A single leucine near the C-terminus of the target sat in the middle of the starting interface, with side chains from both antibody chains gathered around it. The target was an HTH arsR-type domain-containing protein from Cyanobacteriota, and the binder was an antibody Fv. Nothing was tested at the bench: every structure and every effect on binding was a model's prediction.

Target sequence: MKRTLELNQLEKLADRFKILSEASRLQILQAICQDERSVSEICDRTKLNQANVSKHLQLLKSAGVVACRRVGICRYYRIIDLDLLDLCSRGDRQIEPES

Starting design: VH: EVQLVESGGGLVQPGGSLRLSCAASGFTSDPKYMNWVRQAPGKGLEWVGEISNGLLGETTHYAESVKGRFTISRDDSKNSLYLQMNSLKTEDTAVYYCARIAVIVDDDGGIRIVMDPWGQGTTVTVSS VL: DIVMTQTPLSLSVTPGQPASISCKSSQSVRDKFGQDLLNWVLQKPGQSPQRLIYEASNRFSGVPDRFSGSGSGTDFTLKISRVEAEDVGVYYCMQLKRPYTFGQGTKLEIK

Co-folded model of the target and the binder:
Amino acid sequence: MKRTLELNQLEKLADRFKILSEASRLQILQAICQDERSVSEICDRTKLNQANVSKHLQLLKSAGVVACRRVGICRYYRIIDLDLLDLCSRGDRQIEPES
Amino acid sequence: EVQLVESGGGLVQPGGSLRLSCAASGFTSDPKYMNWVRQAPGKGLEWVGEISNGLLGETTHYAESVKGRFTISRDDSKNSLYLQMNSLKTEDTAVYYCARIAVIVDDDGGIRIVMDPWGQGTTVTVSS
Amino acid sequence: DIVMTQTPLSLSVTPGQPASISCKSSQSVRDKFGQDLLNWVLQKPGQSPQRLIYEASNRFSGVPDRFSGSGSGTDFTLKISRVEAEDVGVYYCMQLKRPYTFGQGTKLEIK
């Protein structure tokens, strides 16, 4: 017999999937899976423009998926989501949607 | 001052059920990762499971020894963490602690993962 | 699961003498950033665990400097330079790559 989630729990899980299901955000997460990177480094790796990358990083930061570290005028981003860090630890596989 | 306080422990027969609670106070925001850890009488510590907060989707992870029998849930509006224990076995006899996992980014960009704080524990005894 | 093995399991020390506790993991506890996800905790008699060391060698605030941690990868050591009566309890290493696992514990007693 399967465990049944309540509606509000399903809504929270759905919101998480929405954050992680956008292709540009997955490209950005893949670019920082192995190390923190600046916005310009992420742009170079993903071929996304800076405005696009910055918007997605703010959404990921607000969702608790990434953190920002400032070094002078540069901003470096890294994954702090433990589920995504586990996926990165498995040898550079593409980040999969979280359950 | 941040605090975690467990409750709901007691005596139960094998095959029975019990629900534990953990009340959190003093946090400025909902803790991202909450955990249950247990300690059988005279034994060491054993991790039971973890749940993320609502923003992170309330995703759960369980130790293999409790999968399918235990369910972790939380209610961030009540600052509460729960452990529903079903199909209890004598091996589940333990003091149950709740604890937070914090993920900290250092000034050098490193990630530190720490388990702090811990609650005081609540005792579960499973015997016939 | 990463198995954590502590030695010794029991240690009896004259006050003022040093103590050393070994913790070995069955596989590396180092993350991709070179950080050893190893913590040490102390459980004093009748109390819940309390924090001592994070990232193998860093003391938490309020932990006396007679405690030191060292090691990397799979081999770790906690040292107490001069044991005091308040240091009595069970010391656990734990690794924080899910699923989290603990050593068996090392009981420290005063002779």
């Amino acid at each position: 017999m399967k465990r049944t989630l309540e509606l509000n729990q399903l809504e929270k899980l759905a919101d998480r999937f929405k954050i992680l299901s956008e292709a540009s955000r997955l490209q950005i997460l893949q670019a920082i899976c192995q190390d923190e990177r600046s916005v310009s480094e992420i742009c170079d790796r993903t071929k996304l423009n800076q405005a696009n990358v910055s918007k997605h990083l703010q959404l990921l930061k607000s969702a608790g998926v990434v953190a920002c570290r400032r070094v002078g005028i540069c901003r470096y981003y890294r994954i702090i989501d433990l589920d995504l860090l586990d996926l990165c630890s498995r040898g550079d596989r593409q980040i999969e949607p979280e359950s | 001052e941040v605090q975690l306080v467990e409750s709901g422990g007691g005596l139960v027969q094998p095959g029975g059920s019990l629900r534990l609670s953990c009340a959190a106070s003093g946090f400025t925001s909902d803790p991202k990762y909450m955990n249950w850890v247990r300690q059988a009488p005279g034994k060491g510590l054993e991790w039971v499971g973890e749940i993320s907060n609502g923003l992170l989707g309330e995703t759960t992870h369980y130790a293999e020894s409790v999968k399918g029998r235990f369910t972790i849930s939380r209610d961030d509006s009540k600052n509460s963490l729960y452990l529903q224990m079903n199909s209890l076995k004598t091996e589940d006899t333990a003091v149950y602690y709740c604890a937070r996992i914090a993920v900290i980014v250092d000034d050098d960009g490193g990630i530190r993962i720490v388990m702090d704080p811990w609650g005081q524990g609540t005792t579960v005894t499973v015997s016939s | 699961d990463i198995v954590m093995t502590q030695t010794p399991l029991s240690l009896s020390v004259t006050p003022g003498q040093p103590a050393s506790i070994s913790c070995k993991s069955s596989q590396s506890v180092r993350d991709k950033f070179g950080q050893d996800l190893l913590n040490w905790v102390l459980q004093k008699p009748g109390q819940s665990p309390q924090r001592l060391i994070y990232e193998a060698s860093n003391r938490f605030s309020g932990v006396p400097d007679r405690f030191s941690g060292s090691g990397s990868g799979t081999d770790f050591t906690l040292k107490i330079s001069r044991v005091e009566a308040e240091d009595v309890g069970v010391y656990y290493c734990m690794q924080l790559k899910r699923p989290y696992t603990f050593g068996q514990g090392t009981k420290l007693e005063i002779k």

Numbering is sequential along each chain. Binder residues carry VH or VL, and residues without a prefix belong to the target.

That leucine, L82, was surrounded by VH Y33, VH V103, VH I113 and VL R98. CDR-H2 reached toward K12 and R16, while CDR-H3 and CDR-L1 met at R78. Each trial began from the running best, initially the starting design.

Trial 1 made VL Q35E in CDR-L1, where the glutamine had no steady contact with the target. The change was predicted to leave binding about as it was, and it was not kept. The glutamate found no steady partner either, which probably explains why the added charge mattered little.

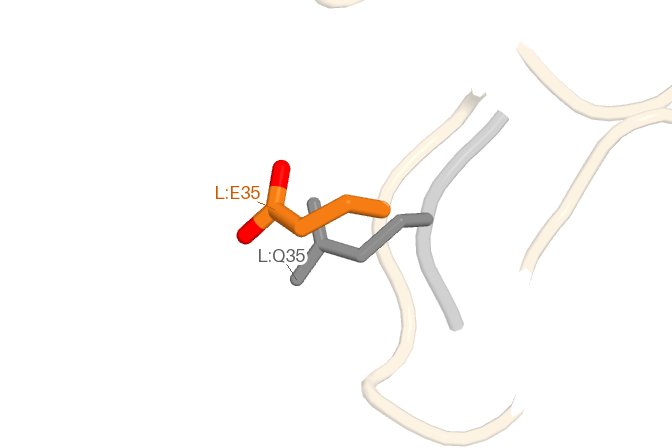
VL Q35E, with the old side chain in gray and the new one in orange; target residues, blue in close-ups, are too distant to appear here. The close-ups each come from a single predicted structure, whose polar contacts are dashed; the text counts only contacts that most of the models share.

Trial 2 made VH D107S in CDR-H3, where the aspartate had a backbone hydrogen bond with R69. The model suggested that affinity stayed about level, so the running best stood. Serine only grazed R69, hinting that the bond contributed little.

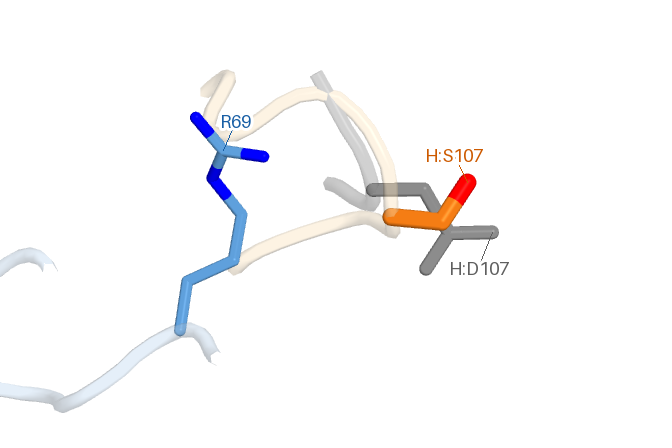
VH D107S beside target R69.

Trial 3 combined VH G109D + VL K32T + VL R98P. The glycine had a backbone hydrogen bond with R78, and the lysine bonded to Q34 and rested against C88. The arginine held L82 and formed salt bridges with D83 and D86. As a result of these changes, predicted affinity fell sharply, and the model could not place the binder reliably. Proline cannot replace those salt bridges, but any of the three changes could have contributed.

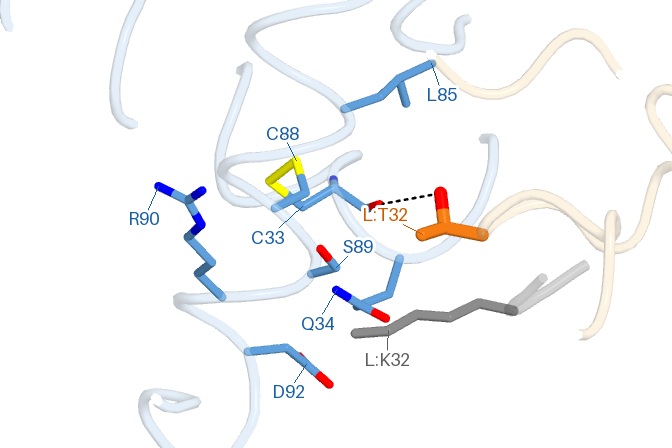
VL K32T among target residues including C33, Q34 and C88.

Trial 4 tried VH E58Q + VH D108Q + VL R98H. The glutamate paired with K12, the aspartate brushed E36 and R69, and the arginine bridged D83 and D86. The set was predicted to weaken binding greatly, and its pose was uncertain. Replacing charged side chains with largely neutral ones plausibly cost salt bridges on both chains.

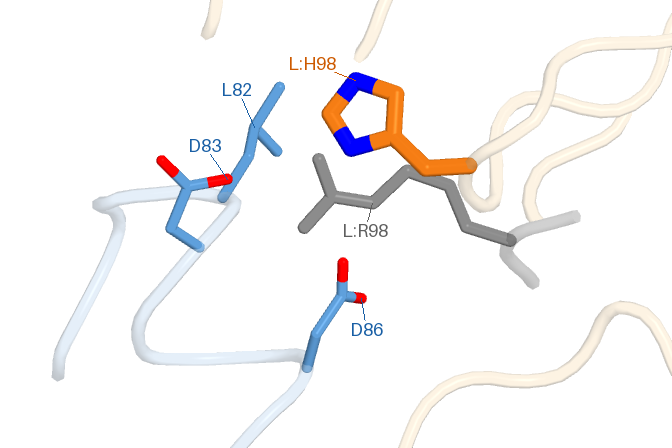
VL R98H with target L82, D83 and D86.

Trial 5 made VH Y33N + VH G57V + VL Y100D. VH Y33 lay against L82 and hydrogen-bonded to its backbone, VL Y100 grazed the same leucine, and the glycine skimmed K12, L13 and R16. The model suggested far lower affinity and offered no dependable pose. Trading both aromatic rings for small polar groups may have dismantled the pocket around L82.

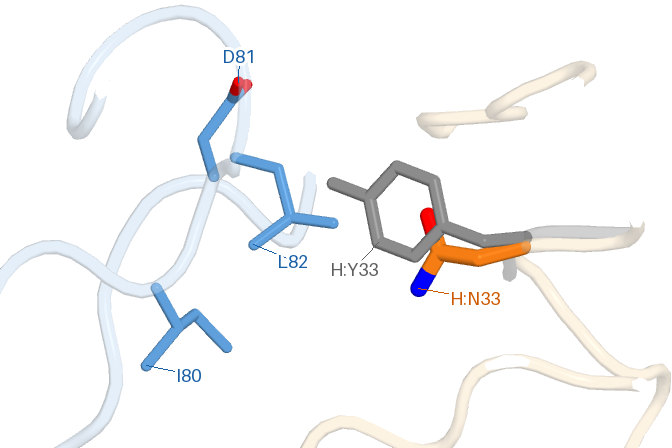
VH Y33N, laid onto the earlier design's pose, with target I80, D81 and L82.

Trial 6 changed CDR-H3 with VH I101L + VH G110N + VH I111V. The first two residues lightly touched L82 and R78, respectively, while VH I111 leaned on R78 and L85. With these changes, predicted affinity increased, and the variant became the running best.

The pose shifted. VH V111 now lay against R78 and I80, VH V105 met A67, and VH D108 made a backbone-to-backbone hydrogen bond with R70, although VH E58 lost its salt bridge to K12. VH L101 and VH N110 made only glancing contacts. The loop may have fitted better along the target's strands, but no single change could take the credit.

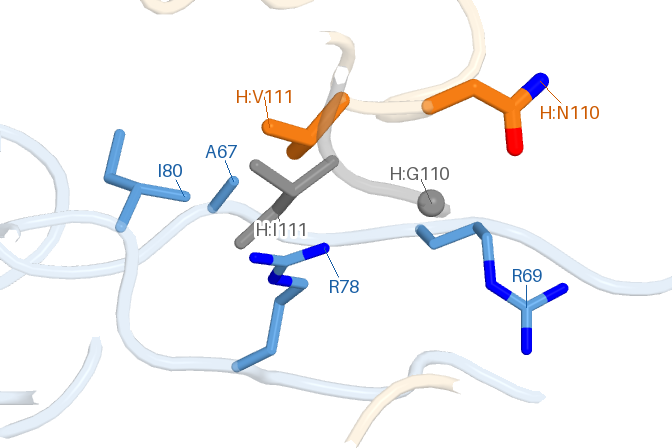
VH I111V + VH G110N with target A67, R69, R78 and I80, the old binder laid onto the new pose.

Trial 7 made VL K32H + VL R98Y + VL Y100L. The lysine touched Q34 and the backbone of C33, the arginine engaged L82, D83 and D86, and the tyrosine brushed L82. These changes were predicted to weaken binding severely. Histidine still reached Q34, while VL L100 had no steady contact. VL Y98 covered L82 and D86 but could not form salt bridges, a likely source of the loss.

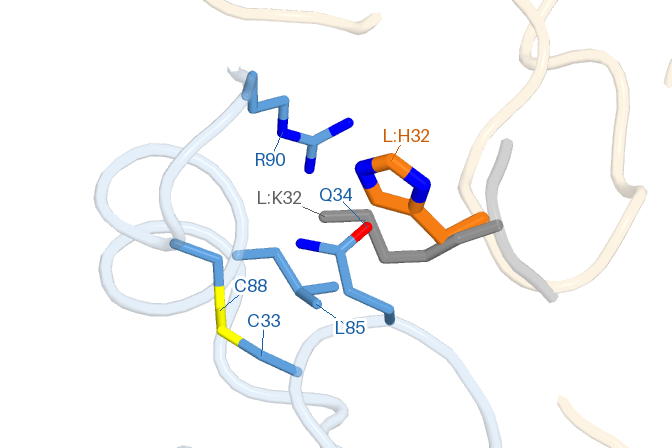
VL K32H near target C33, Q34, L85, C88 and R90.

Trial 8 tested VH L101W alone, replacing a leucine in faint contact with L82. The model suggested that this left affinity far lower, with no reliable pose. Tryptophan was probably too bulky for a space that had accommodated isoleucine and leucine.

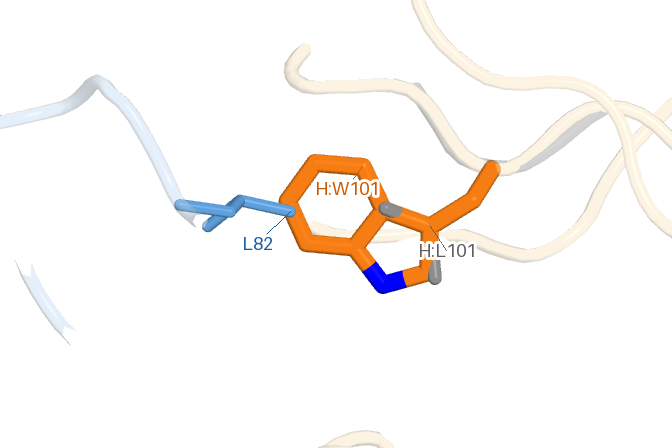
VH L101W, laid onto the earlier design's pose, beside target L82.

Trial 9 combined VH G54M + VH T59H + VL F33E. The glycine grazed L13, the threonine rested on D83, and the phenylalanine spread across D35, E36, R78 and L85. As a result, computed affinity decreased. Methionine gained contacts with L5, Q9 and L13, and histidine stayed on D83. The glutamate paired with R78 but also sat near E36, so repulsion and the missing ring may have outweighed the gains.

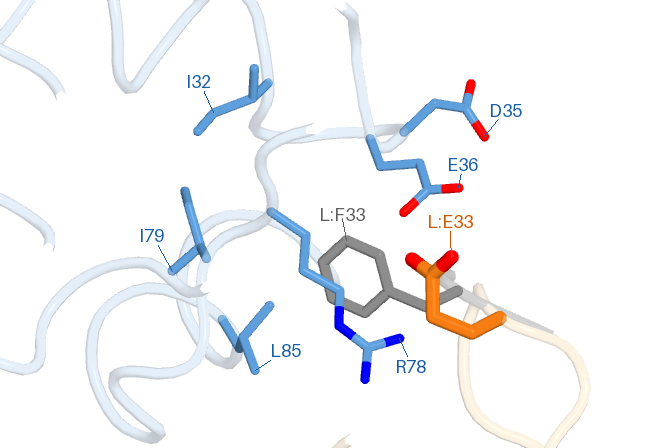
VL F33E among target residues including D35, E36, R78 and L85.

Trial 10 made VH V111Q + VL R98M + VL Y100F. The valine packed against R78 and I80, the arginine held L82, D83 and D86, and the tyrosine skimmed L82. The combination was predicted to weaken binding greatly, and no trustworthy pose emerged. It put a polar group at a hydrophobic contact and removed a charge facing the aspartates, either of which could have hurt.

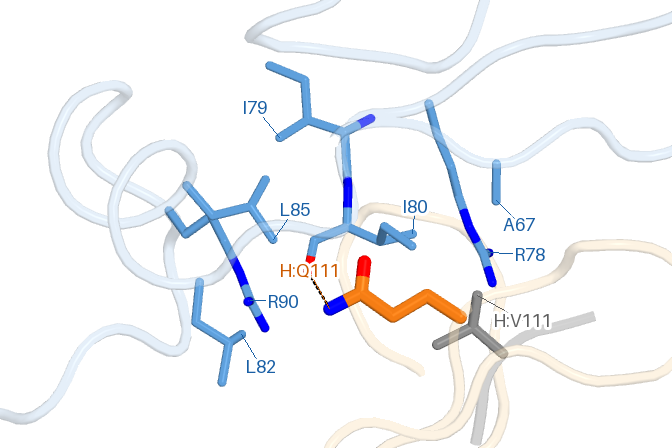
VH V111Q with nearby target residues including A67, R78, I80 and L82.

Trial 11 made VH N53E in CDR-H2, where the asparagine had no consistent target partner. The model suggested much higher affinity, and this became the running best. The glutamate formed a salt bridge with R16, and the pose shifted: VH D30 paired with K12, VH S52 bonded to D83, and VH L55 reached I19. Matching the positive face of this helix apparently helped seat the neighboring residues too.

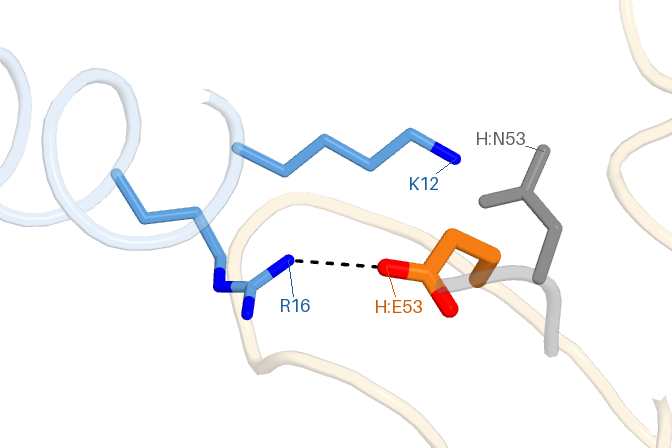
VH N53E with target K12 and R16.

Trial 12 tried VH Y33V + VH S52R + VH T59Y. The tyrosine gripped L82, while the serine hydrogen-bonded to D83 and the threonine lay against it. Predicted affinity dropped steeply as a result, and the binder's placement became uncertain. Although arginine can pair with aspartate, the larger residues may have crowded D83 just as L82 lost its aromatic partner.

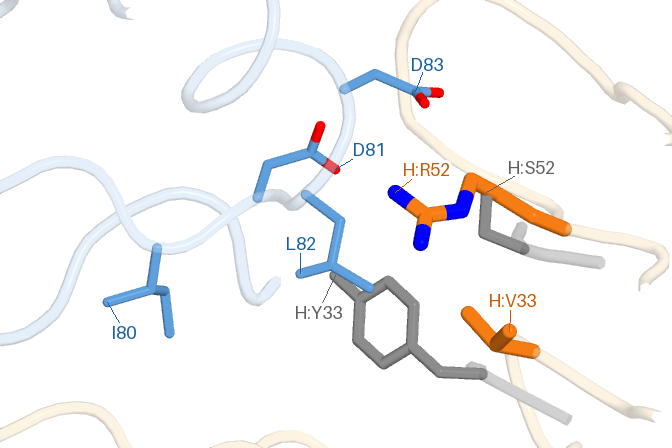
VH S52R + VH Y33V beside target I80, D81, L82 and D83.

Trial 13 made VH V103I, at a valine nestled against I80 and L82. The change was predicted to leave binding essentially as it was, and it was not carried forward. Isoleucine touched the same residues, so its extra carbon seemed tolerated but unnecessary.

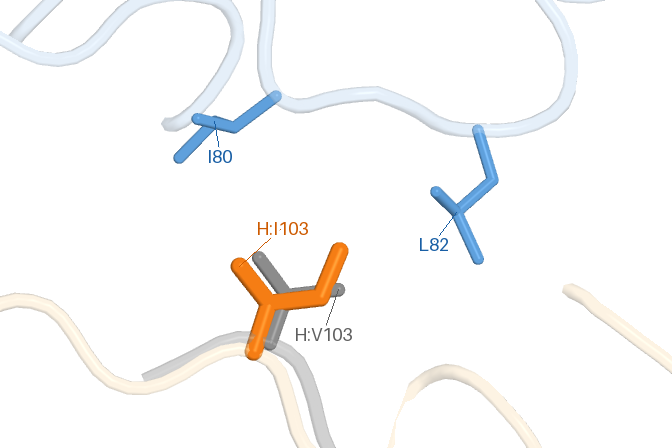
VH V103I with target I80 and L82.

Trial 14 made VH S52Y, replacing the serine that hydrogen-bonded to D83. The model suggested lower affinity. Tyrosine bonded to D81 and packed against both D81 and D83, so the contacts alone did not explain the decline. A small hydroxyl side chain aimed at D83 may simply have fitted better.

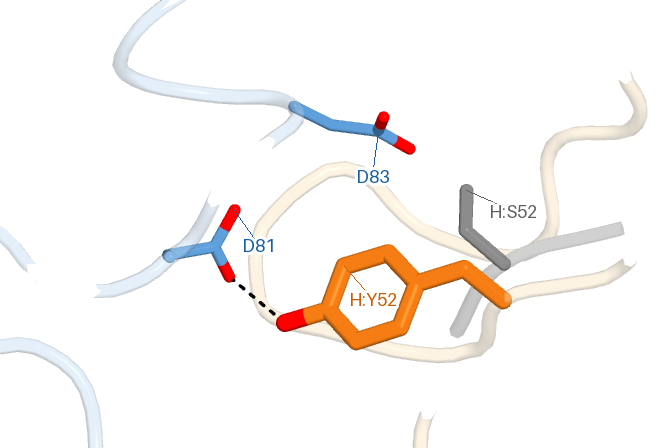
VH S52Y with target D81 and D83.

Trial 15 combined VL K32I + VL F33R + VL R98K. The lysine contacted C33, Q34 and S89, the phenylalanine covered D35, R78 and L85, and the arginine engaged L82, D83 and D86. With these changes, modelled affinity decreased. Isoleucine met Q34 and C88 without the lysine's hydrogen bonds, VL R33 placed a positive charge near R78, and VL K98 bridged only to D83. Repulsion and lysine's shorter reach were both plausible costs.

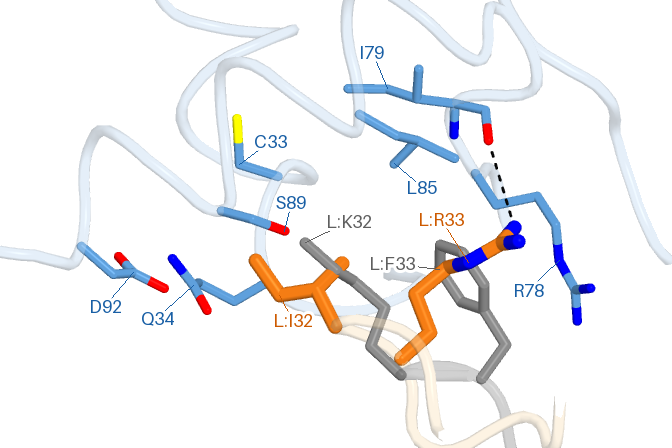
VL K32I + VL F33R among target residues including C33, Q34, R78 and S89.

Trial 16 made VH G54H + VH L56V + VH I113W. The glycine brushed R16 and D81, the leucine rested on D83, and the isoleucine grazed L82. The set was predicted to weaken binding severely. Histidine gained a backbone hydrogen bond with R16, but valine had no steady contact and VH L55 lost its bond to D81. Tryptophan reached I80 and L82 while VH V103 lost both, suggesting that the large ring displaced existing packing.

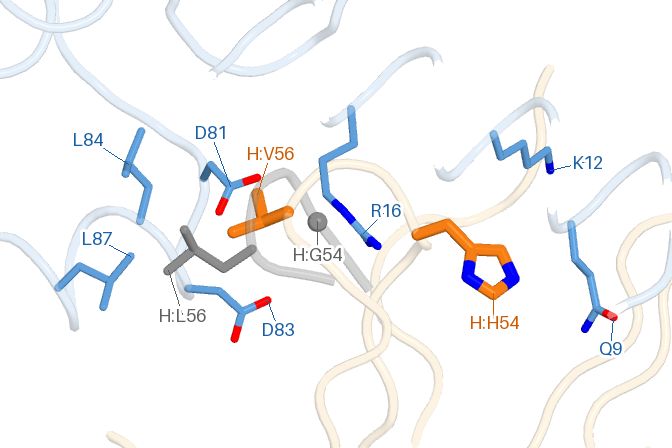
VH L56V + VH G54H with target residues including R16, D81 and D83.

Trial 17 tried VH G57A + VH G109I + VL F33L. The first glycine skimmed R16 and D83, the second skimmed A67, C68 and R69, and the phenylalanine lay over D35, R78 and L85. The model suggested far lower affinity. Alanine and isoleucine made only light contacts, and leucine touched D35, E36 and R78. VH L55 met L84 but lost I19, V65 and its bond to D81. Replacing a flexible glycine may have rearranged CDR-H2, though the trial did not isolate that change.

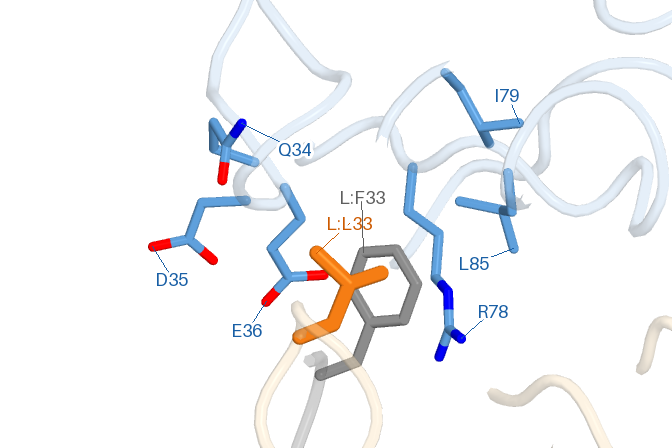
VL F33L with target residues including D35, E36, R78 and L85.

Trial 18 made VH L55F + VH T59N + VL F33Q. The leucine sat among I19, L20 and V65, the threonine touched D83, and the phenylalanine covered D35, R78 and L85. As a result, predicted affinity decreased. VH F55 kept the leucine's contacts and added R16, asparagine bonded to D83, and glutamine bonded to R78 but gave up D35 and L85. Elsewhere, VH D30 lost K12 and VH V103 lost I80. The new contacts apparently did not repay those losses.

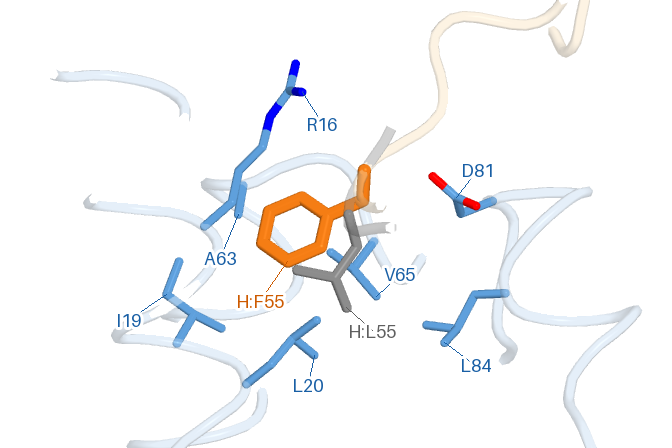
VH L55F among target residues including R16, I19, L20 and V65.

The best design overall came from trial 11. It carried VH N53E + VH I101L + VH G110N + VH I111V with VL unchanged, and it was predicted to bind far better than the starting design, through a confidently modelled interface.

Final design: VH: EVQLVESGGGLVQPGGSLRLSCAASGFTSDPKYMNWVRQAPGKGLEWVGEISEGLLGETTHYAESVKGRFTISRDDSKNSLYLQMNSLKTEDTAVYYCARLAVIVDDDGNVRIVMDPWGQGTTVTVSS VL: DIVMTQTPLSLSVTPGQPASISCKSSQSVRDKFGQDLLNWVLQKPGQSPQRLIYEASNRFSGVPDRFSGSGSGTDFTLKISRVEAEDVGVYYCMQLKRPYTFGQGTKLEIK

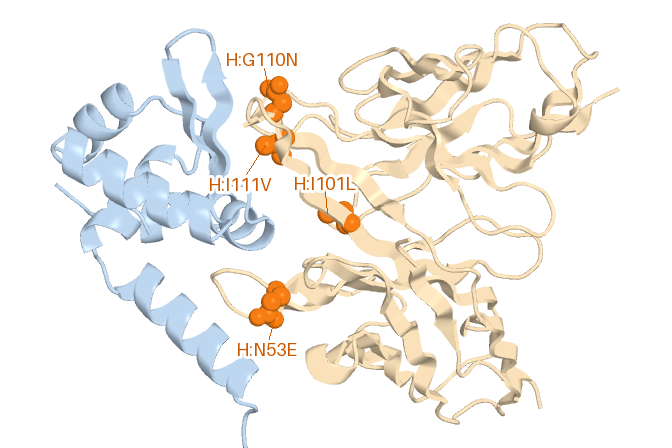
The final complex, with the target in pale blue, the binder in pale orange and the side chains that differ from the start as orange spheres.

For this target, the predictions favored a snug hydrophobic enclosure around I80 and L82. That meant an aromatic ring with a hydrogen-bonding tip at VH Y33 and modest aliphatic side chains at VH L101, VH V103 and VH V111. Beside it, they favored arginine at VL R98 to span D83 and D86, and a small hydrogen-bond donor at VH S52. Every variant lacking that arginine fared worse, although each carried other changes too.

Farther out, the clearest predicted gain from a single change came from an acid, VH E53, facing R16. VH D30 and VH D76 likewise paired with K12, while hydrophobic VH L55 covered I19, L20 and V65. Phenylalanine seemed to suit VL F33, where either charge met a like charge nearby, though it too was changed only in combinations.

The predictions argued against tryptophan near L82, bulky replacements for VH S52, and giving up the salt bridges to D83 and D86. New contacts were a poor bargain when they came at the expense of established packing.